Interviewer: What is the target?

Designer: A flavodoxin from an unclassified member of the Parcubacteria group, possibly just one domain of the protein. The binder is a nanobody.

Interviewer: Here is the target sequence: MKKGIIIYMSKYGSTKQYADWLSEDTYFKAVDANDPEVLVDLKNAEMVIFGGWFRAGKPTIASWIKKHWPDIQGKKVILYSTGGSMPEEQERQRGFVAAFPDESMRNIIHYFPVGGRVDISRAKFFDRLVLKIVMMVKFKDPEERKRRMEGVQDHVNRKYLDPILKAIKELWEK

And the starting nanobody: QVQLVESGGGLVQAGGSLRLSCAASGSISDYLTAGWYRQAPGKQRELVAAIFGDPPIKYADSVKGRFTLSRDNAKNTVYLQMNSLKPEDTAVYYCNVGGRSRYWGQGTQVTVSS

In silico complex, binder last:
């Protein structure tokens, strides 16, 4: 019987939240990429939905996908990414191209950026330091920089799954 | 909003077959999934089978190889072909369509005698 699977890497929980929603909607099993059984589940599936967050200009799960490409390349492949930037920003598409410079991989991977959640109050020390530098570059007003460093940026919305669910259905029927 | 009407239930001897039909008042192509659940007396409702389009996406382990789910979007109808029926398959069978929200029929009784 044909099977689908969701494999995710999550740091702040939003990537997992989308994976859980997709699992509810599709009946596909959602598995953390670090789960010891993930490769068995991957080999048994004809469709895979990958989830990662967008960091340093690229989706974080990209290295994992490239490492396991021989097991992936014959499947129907979807990738979504969360992140601090809005999904409409061109940096998301540039990051996808940068992560997968091989056009044959990009033609197989159907990429969907989605809105993410970042809680700066819970960020690790080095992540906060990086954010401070980014805020100093992006925003000249010290009060605006302070407000942005103290809050939660939450752009998680189940609506971002609508085009993904359409793609899942269309690819499943091929 | 959509209304679902099940038919094709009834009494059958073990080893027999039934075909359940589910007619929808609206377009079933508007919904991500269609499927069937069942509820035996004193038990919770359980998934039997689900489909986006062909092929189906899930069958309960207890029905694999015996039941076949199909979906006809042009006729707004979902079918469950049930072969090699067992007394354990006795339940009320509910048609379902959904995505974020799920819509249910009133159910049809299937009774499998020894």
């Amino acid at each position: 019987m044909k099977k689908g699977i969701i494999i995710y890497m999550s740091k702040y929980g939003s990537t997992k939240q989308y994976a859980d929603w997709l699992s509810e909607d599709t009946y596909f099993k959602a598995v953390d990429a670090n789960d010891p059984e993930v490769l068995v589940d991957l080999k048994n599936a004809e469709m895979v939905i990958f989830g990662g967050w967008f960091r340093a200009g690229k989706p974080t799960i990209a290295s994992w996908i490239k490492k396991h490409w021989p097991d992936i390349q014959g499947k129907k492949v979807i990738l979504y990414s969360t992140g601090g930037s809005m999904p409409e920003e061109q940096e998301r598409q540039r990051g996808f191209v940068a992560a997968f410079p091989d056009e044959s991989m990009r033609n197989i991977i159907h990429y969907f950026p989605v809105g993410g959640r970042v809680d700066i109050s819970r960020a690790k020390f080095f992540d906060r330091l990086v954010l401070k530098i980014v805020m100093m570059v992006k925003f000249k007003d010290p009060e605006e920089r302070k407000r942005r460093m103290e809050g939660v940026q939450d752009h998680v919305n189940r609506k971002y799954l609508d085009p993904i669910l359409k793609a899942i259905k269309e690819l499943w029927e091929k | 909003q959509v209304q679902l009407v099940e038919s094709g239930g009834g009494l059958v001897q073990a080893g027999g077959s039934l075909r359940l039909s589910c007619a929808a008042s609206g377009s079933i192509s508007d919904y991500l999934t269609a499927g069937w659940y069942r509820q035996a007396p004193g038990k919770q409702r359980e998934l039997v089978a689900a489909i986006f389009g062909d092929p189906p996406i899930k069958y309960a382990d207890s029905v694999k190889g015996r039941f076949t789910l199909s979906r006809d979007n042009a006729k707004n109808t979902v079918y469950l072909q049930m072969n090699s029926l067992k007394p354990e398959d006795t339940a009320v069978y509910y048609c379902n369509v959904g995505g974020r929200s799920r819509y249910w029929g009133q159910g049809t009784q299937v009774t499998v005698s020894s």

Where is the site?

Designer: It spans two helical stretches of the target, Glu24 to Thr26 and Arg158 to Glu173, plus the loop residues Met1, Lys2, Tyr27 and Phe28. Numbering is sequential along each chain, with no antibody scheme. Every structure and binding change here is a computed prediction, not a measurement. Each trial mutates the incumbent, the best nanobody so far, and is compared with it.

Interviewer: What happens with F52I in CDR2 and R100Q in CDR3?

Designer: Predicted affinity is about the same, so the starting design stays. Phe52 packs against the target's Thr26, Phe28, Ile168 and Trp172, whereas the smaller Ile52 rests on Tyr27. Arg100 has a salt bridge to target Asp162 and lies against Arg158; neutral Gln100 meets Glu24 instead. The pose shifts and binder Leu32 picks up target Thr26 and Trp172, so new contacts may offset the lost ones.

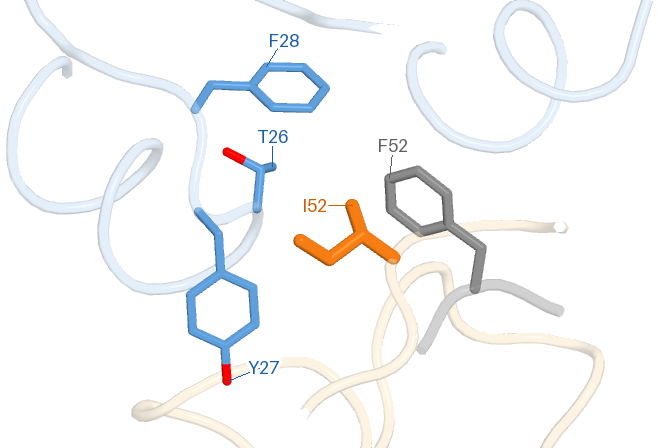
F52I near target Thr26, Tyr27 and Phe28, with the old binder laid onto the new pose, the old side chain gray, the new one orange and target residues blue. Throughout, dashed lines are the polar contacts of just the one model drawn; only those that persist from model to model count as bonds in the text.

Interviewer: And P56L in CDR2 with R102L in CDR3?

Designer: The pair is far less likely to bind, by the model. Pro56 only grazes the target's Met1, Lys2 and Trp172, while Arg102 hydrogen-bonds to Tyr27. No reliable pose emerges for the variant. A leucine side chain cannot make that bond, and removing proline may loosen CDR2, so either mutation could be responsible.

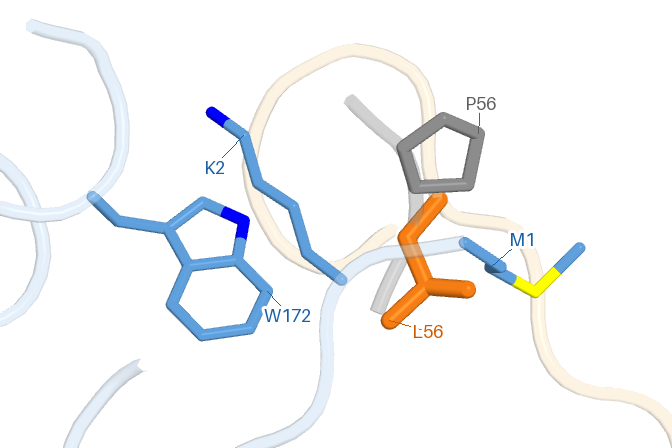
P56L beside target Met1, Lys2 and Trp172.

Interviewer: How about L32R in CDR1 with F52S?

Designer: That is computed to be highly unfavorable, and the nanobody cannot be placed with confidence. Leu32 lies against target Asp25 and Leu165, and Phe52 fills the largely hydrophobic patch by Phe28, Ile168 and Trp172. Swapping two nonpolar side chains for a charged one and a small polar one probably strips away too much packing.

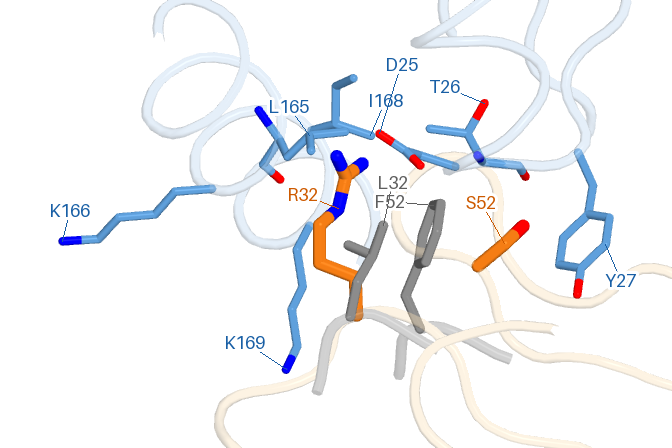
F52S and L32R laid onto the earlier pose, near target Asp25, Thr26, Leu165 and Ile168.

Interviewer: What do G53N and Y59F, both in CDR2, do?

Designer: The modelled interface improves, and this becomes the incumbent. Gly53, with no side chain, hardly reaches the target's Trp172 and Glu173. Asn53 packs against Glu173 and hydrogen-bonds to it, as suits an amide beside a carboxylate. Phe59 sheds a hydroxyl but keeps the tyrosine's contact with target Met1. The new bond is a plausible explanation, though neither mutation is tested alone.

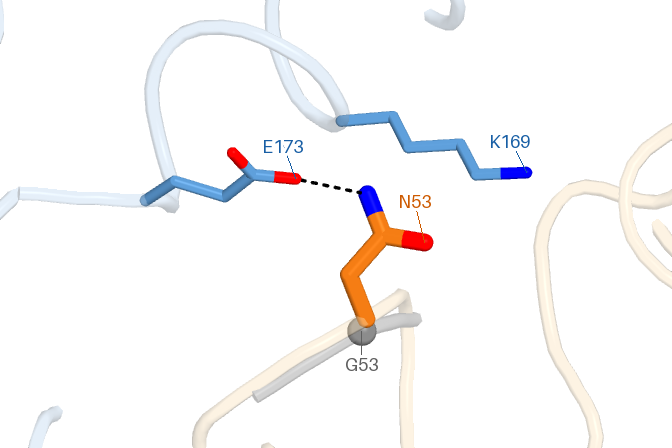
G53N beside target Lys169 and Glu173.

Interviewer: What about P55I, in the same loop?

Designer: Predicted affinity is much lower. Pro55 sits against the target's Lys2 and Trp172, and its backbone hydrogen-bonds to Trp172. With isoleucine the pose is too uncertain to read. A bulky, branched hydrophobic side chain may fit this turn poorly and disturb that arrangement.

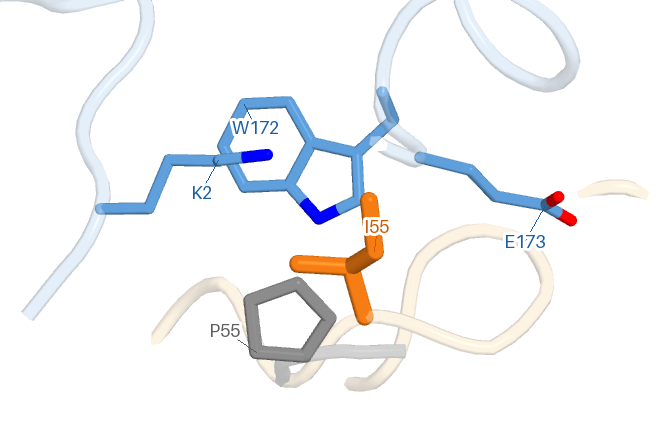
P55I laid onto the earlier pose, near target Lys2, Trp172 and Glu173.

Interviewer: And F52M by itself?

Designer: It is superior by the score and is carried forward. Met52 keeps the phenylalanine's partners on the target: Thr26, Phe28, Ile168 and Trp172. I infer that a flexible hydrophobic chain settles among them more easily than a rigid ring. The surroundings adjust too. Binder Arg102 gains a hydrogen bond to the backbone of target Asp25, and binder Leu32 trades Asp25 and Leu165 for Thr26. Binder Tyr31 loses a backbone hydrogen bond to target Lys169.

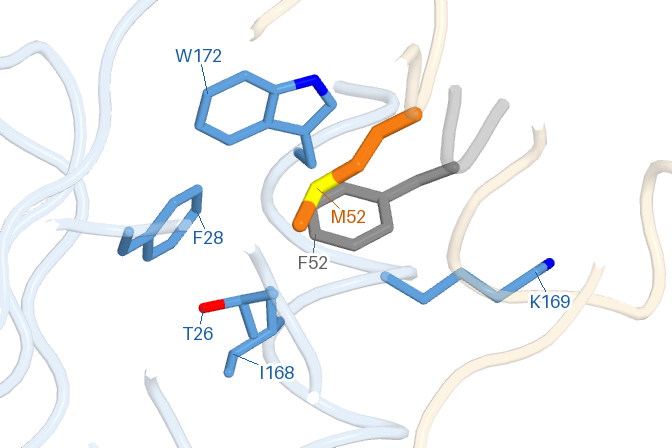
F52M among target Thr26, Phe28, Ile168 and Trp172.

Interviewer: How does Y31W in CDR1 fare with M52I?

Designer: The modelled interface deteriorates sharply. Trp31, like the tyrosine, only brushes target Lys169. Ile52 keeps the target's Phe28 and Trp172 but loses Thr26 and Ile168, suggesting that a shorter, branched chain cannot span the patch. Still, the tryptophan may contribute, and isoleucine appears in the earlier tie, with a shifted pose and a different incumbent.

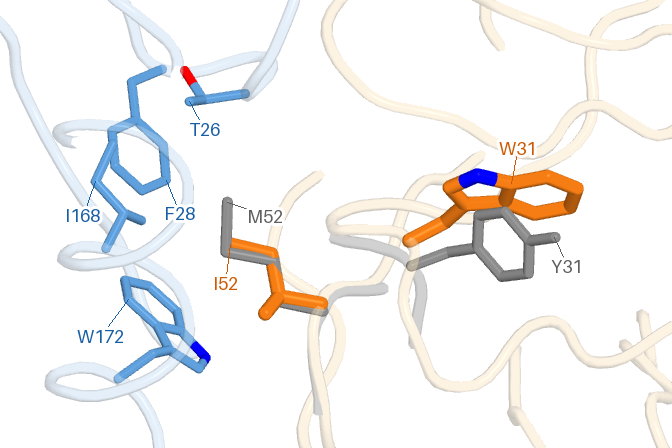
M52I and Y31W, with target Thr26, Phe28, Ile168 and Trp172.

Interviewer: What comes of S29D in CDR1 and G99I in CDR3?

Designer: They are far inferior by the score. Asp29 retains the serine's backbone hydrogen bond to target Lys169, but its charge finds no salt bridge. Gly99 has marginal contact with target Asp25, and Ile99 equally little with Leu165. Meanwhile binder Arg102 loses its bonds to the backbone of target Glu24 and Asp25, and binder Arg71 comes near the like-charged Lys169. Replacing glycine may distort CDR3, though the pair cannot be separated.

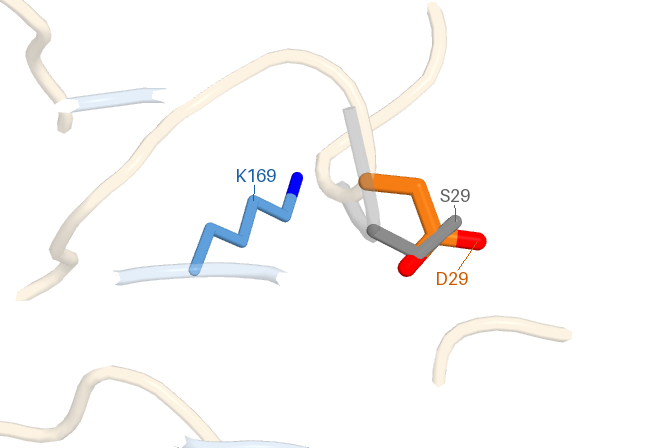
S29D beside target Lys169.

Interviewer: And R100W?

Designer: The nanobody is much less likely to bind, by the model. Arg100 forms a salt bridge with target Asp162, despite lying against the positive Arg158. Trp100 packs against the target's Asp162, Leu165 and Lys166 and hydrogen-bonds to the Asp162 backbone, but the bridge is gone. So are binder Phe59's contact with target Met1, Pro55's with Lys2 and Arg102's bond to Asp25. Since glutamine here is part of a tie, the ring's bulk may matter as much as the lost charge.

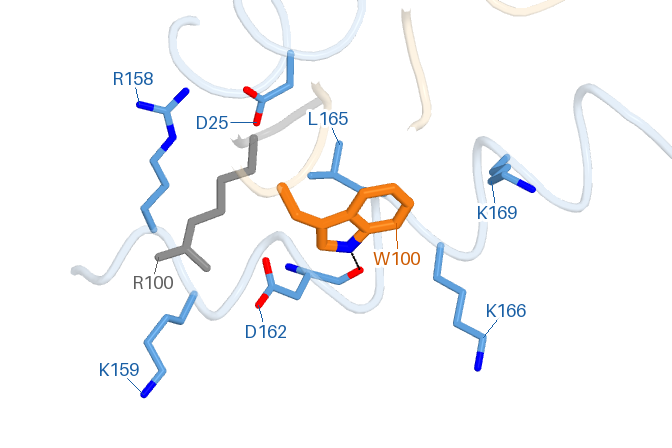
R100W near target Arg158, Asp162, Leu165 and Lys166.

Interviewer: What does T33P do in CDR1?

Designer: It is computed to be strongly unfavorable, leaving no trustworthy pose. Thr33 is one of several binder residues enclosing the target's Tyr27. Proline restricts the backbone and removes its amide hydrogen, which could deform that wall of the pocket.

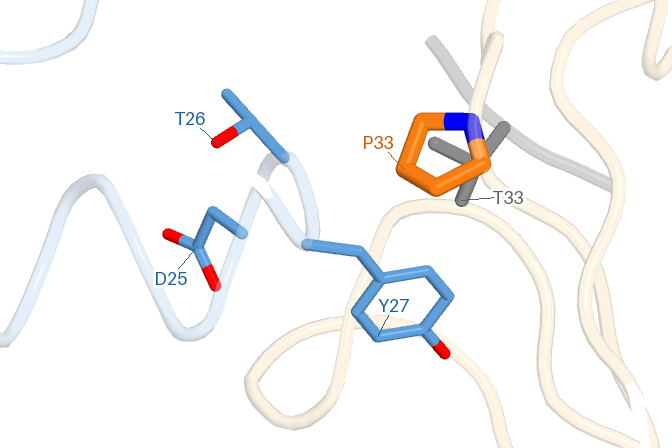
T33P beside target Asp25, Thr26 and Tyr27.

Interviewer: How about M52K with G99Y?

Designer: Predicted affinity is far lower, and the model finds no convincing placement. Lysine is long and flexible like Met52, but would bring a charge to the hydrophobic patch at target Phe28, Ile168 and Trp172. Tyrosine adds a large ring where Gly99 scarcely meets target Asp25. Either could be costly.

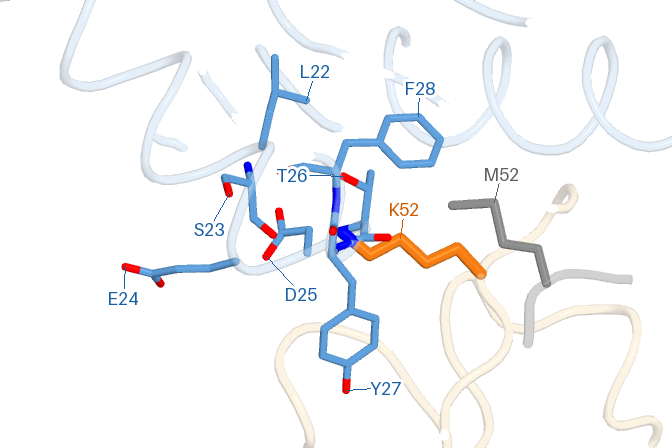
M52K laid onto the earlier pose, near target Thr26, Tyr27 and Phe28.

Interviewer: And Y31D with A50M in CDR2?

Designer: That variant is markedly inferior by the score, with its position on the target unresolved. Tyr31 makes only glancing contact with target Lys169, while little Ala50 sits directly against Tyr27. Methionine might crowd that ring, and aspartate might be repelled by the target's Glu170 and Glu173, but both are guesses.

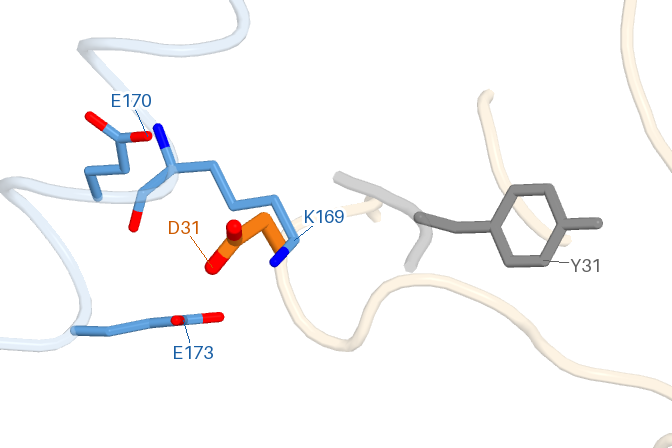
Y31D laid onto the earlier pose, near target Lys169, Glu170 and Glu173.

Interviewer: What happens with P56W?

Designer: The modelled interface deteriorates badly, and no dependable pose remains. In this incumbent, Pro56 shares a backbone-to-backbone hydrogen bond with target Lys2. Proline's rigidity may hold CDR2 in shape there, and a much larger side chain may be hard to accommodate. Both ideas also fit the earlier leucine variant.

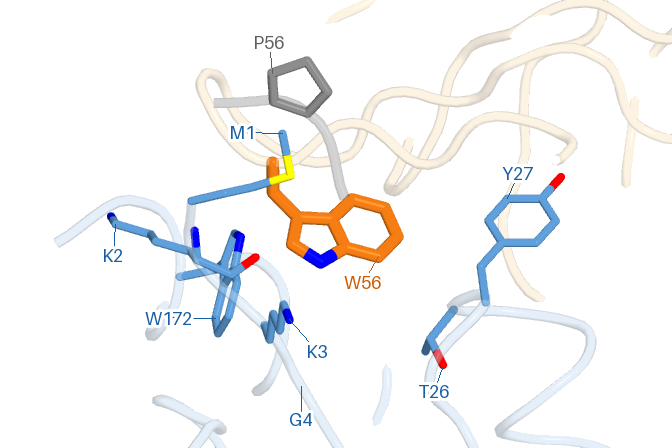
P56W near target Met1, Lys2 and Trp172.

Interviewer: What about N53H with R102S?

Designer: Together they are computed to be very unfavorable, and the pose becomes uncertain. Asn53 by now only skims the target's Trp172 and Glu173. Arg102, however, hydrogen-bonds to the backbone of Glu24 and Asp25, and both bonds to and packs against Tyr27. Serine is too short to reproduce that network, which makes it my suspect, without clearing the histidine.

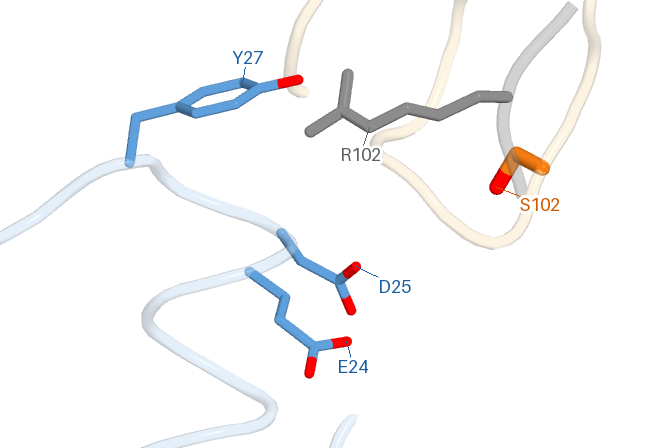
R102S beside target Glu24, Asp25 and Tyr27.

Interviewer: And S29V with P55N?

Designer: Predicted affinity is higher, making this the new incumbent. Val29 keeps the backbone hydrogen bond to target Lys169. Pro55 rests on the target's Met1 and Lys2, whereas Asn55 packs against Lys2 and Trp172 and hydrogen-bonds to Trp172. Binder Met52 gains a backbone bond to Trp172, and binder Asn53 bonds to Lys169, including its backbone. A compact amide may suit this turn where isoleucine does not, although the valine's share is unknown.

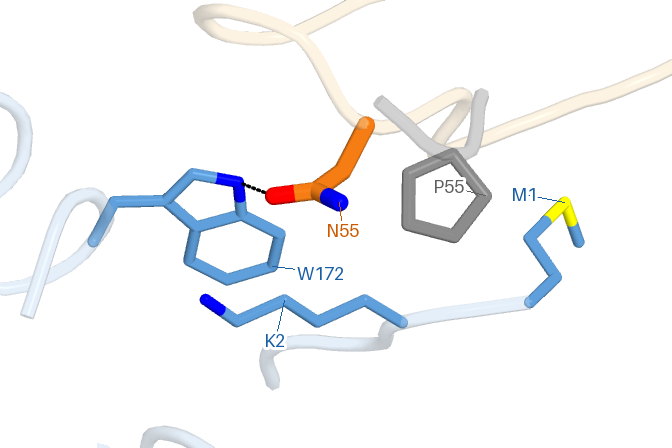
P55N beside target Met1, Lys2 and Trp172.

Interviewer: How do T33K and P56I fare?

Designer: By the model, the pair is far less likely to bind, and it yields no credible pose. Thr33 packs against target Tyr27, where a long, charged lysine may not fit. Pro56 has only faint contact with the target's Met1 and Lys2, so any harm from isoleucine probably comes through loop shape or bulk.

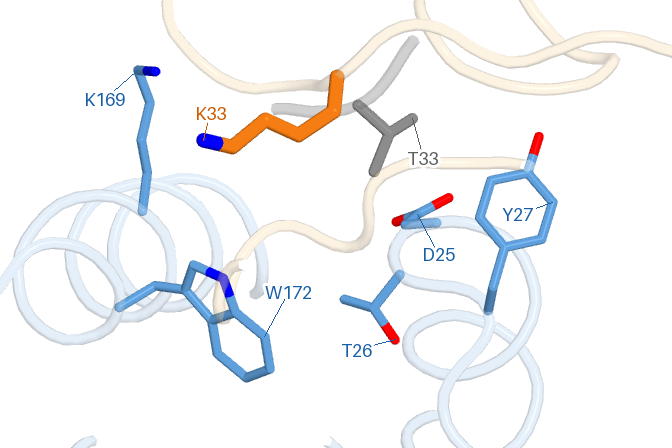
T33K laid onto the earlier pose, near target Asp25, Thr26 and Tyr27.

Interviewer: What does L32S do?

Designer: Predicted affinity is much lower. Leu32 now lies against the target's Thr26 and Lys169, bridging the two helical stretches. The serine variant has no pose I can rely on, but a small polar side chain would presumably leave that space poorly filled.

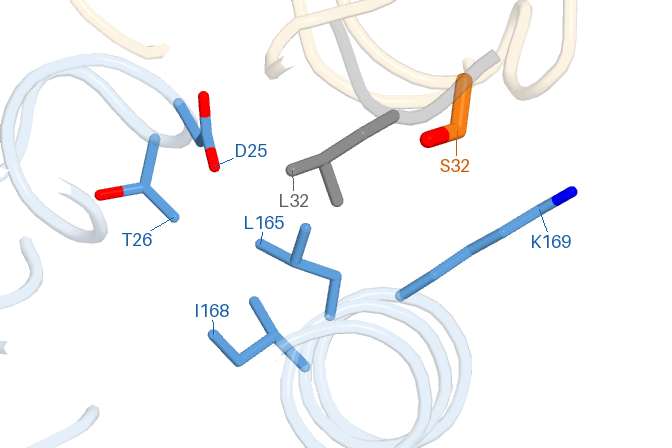
L32S near target Thr26, Leu165 and Lys169.

Interviewer: Which design is best overall?

Designer: The one carrying S29V, F52M, G53N, P55N and Y59F. It is far superior to the start by the score, and its interface is predicted with confidence.

Its sequence is: QVQLVESGGGLVQAGGSLRLSCAASGSIVDYLTAGWYRQAPGKQRELVAAIMNDNPIKFADSVKGRFTLSRDNAKNTVYLQMNSLKPEDTAVYYCNVGGRSRYWGQGTQVTVSS

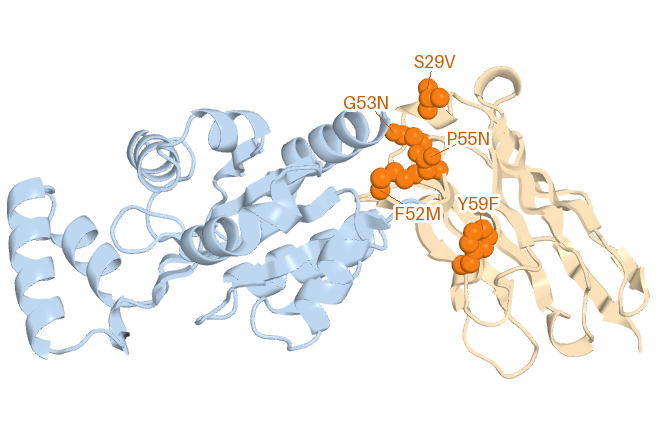
The final complex, with the target pale blue, the binder pale orange and side chains that differ from the start as orange spheres.

Interviewer: So what does this target want from a binder?

Designer: The predictions favor enclosing the target's Tyr27. Binder Thr33, Ala50 and Ile57 pack around it with framework Tyr37 and Leu47, while Tyr37 and Arg102 supply hydrogen bonds. Arg102 also reaches the backbone of target Glu24 and Asp25.

They favor a flexible hydrophobic residue, methionine, at binder position 52, against target Thr26, Phe28, Ile168 and Trp172, with leucine alongside at 32. Small amides at 53 and 55 suit the target's Lys169, Trp172 and Glu173, though each arrives with a second mutation. At the edges, binder Phe59 covers target Met1 and Arg100 pairs with Asp162.

The model argues against serine at 32, proline at 33, isoleucine at 55 and tryptophan at 56 or 100, each tested alone. Less certainly, because the evidence comes from pairs, it disfavors polar or charged residues at 52, bulk at 50 or 99, and giving up Arg102.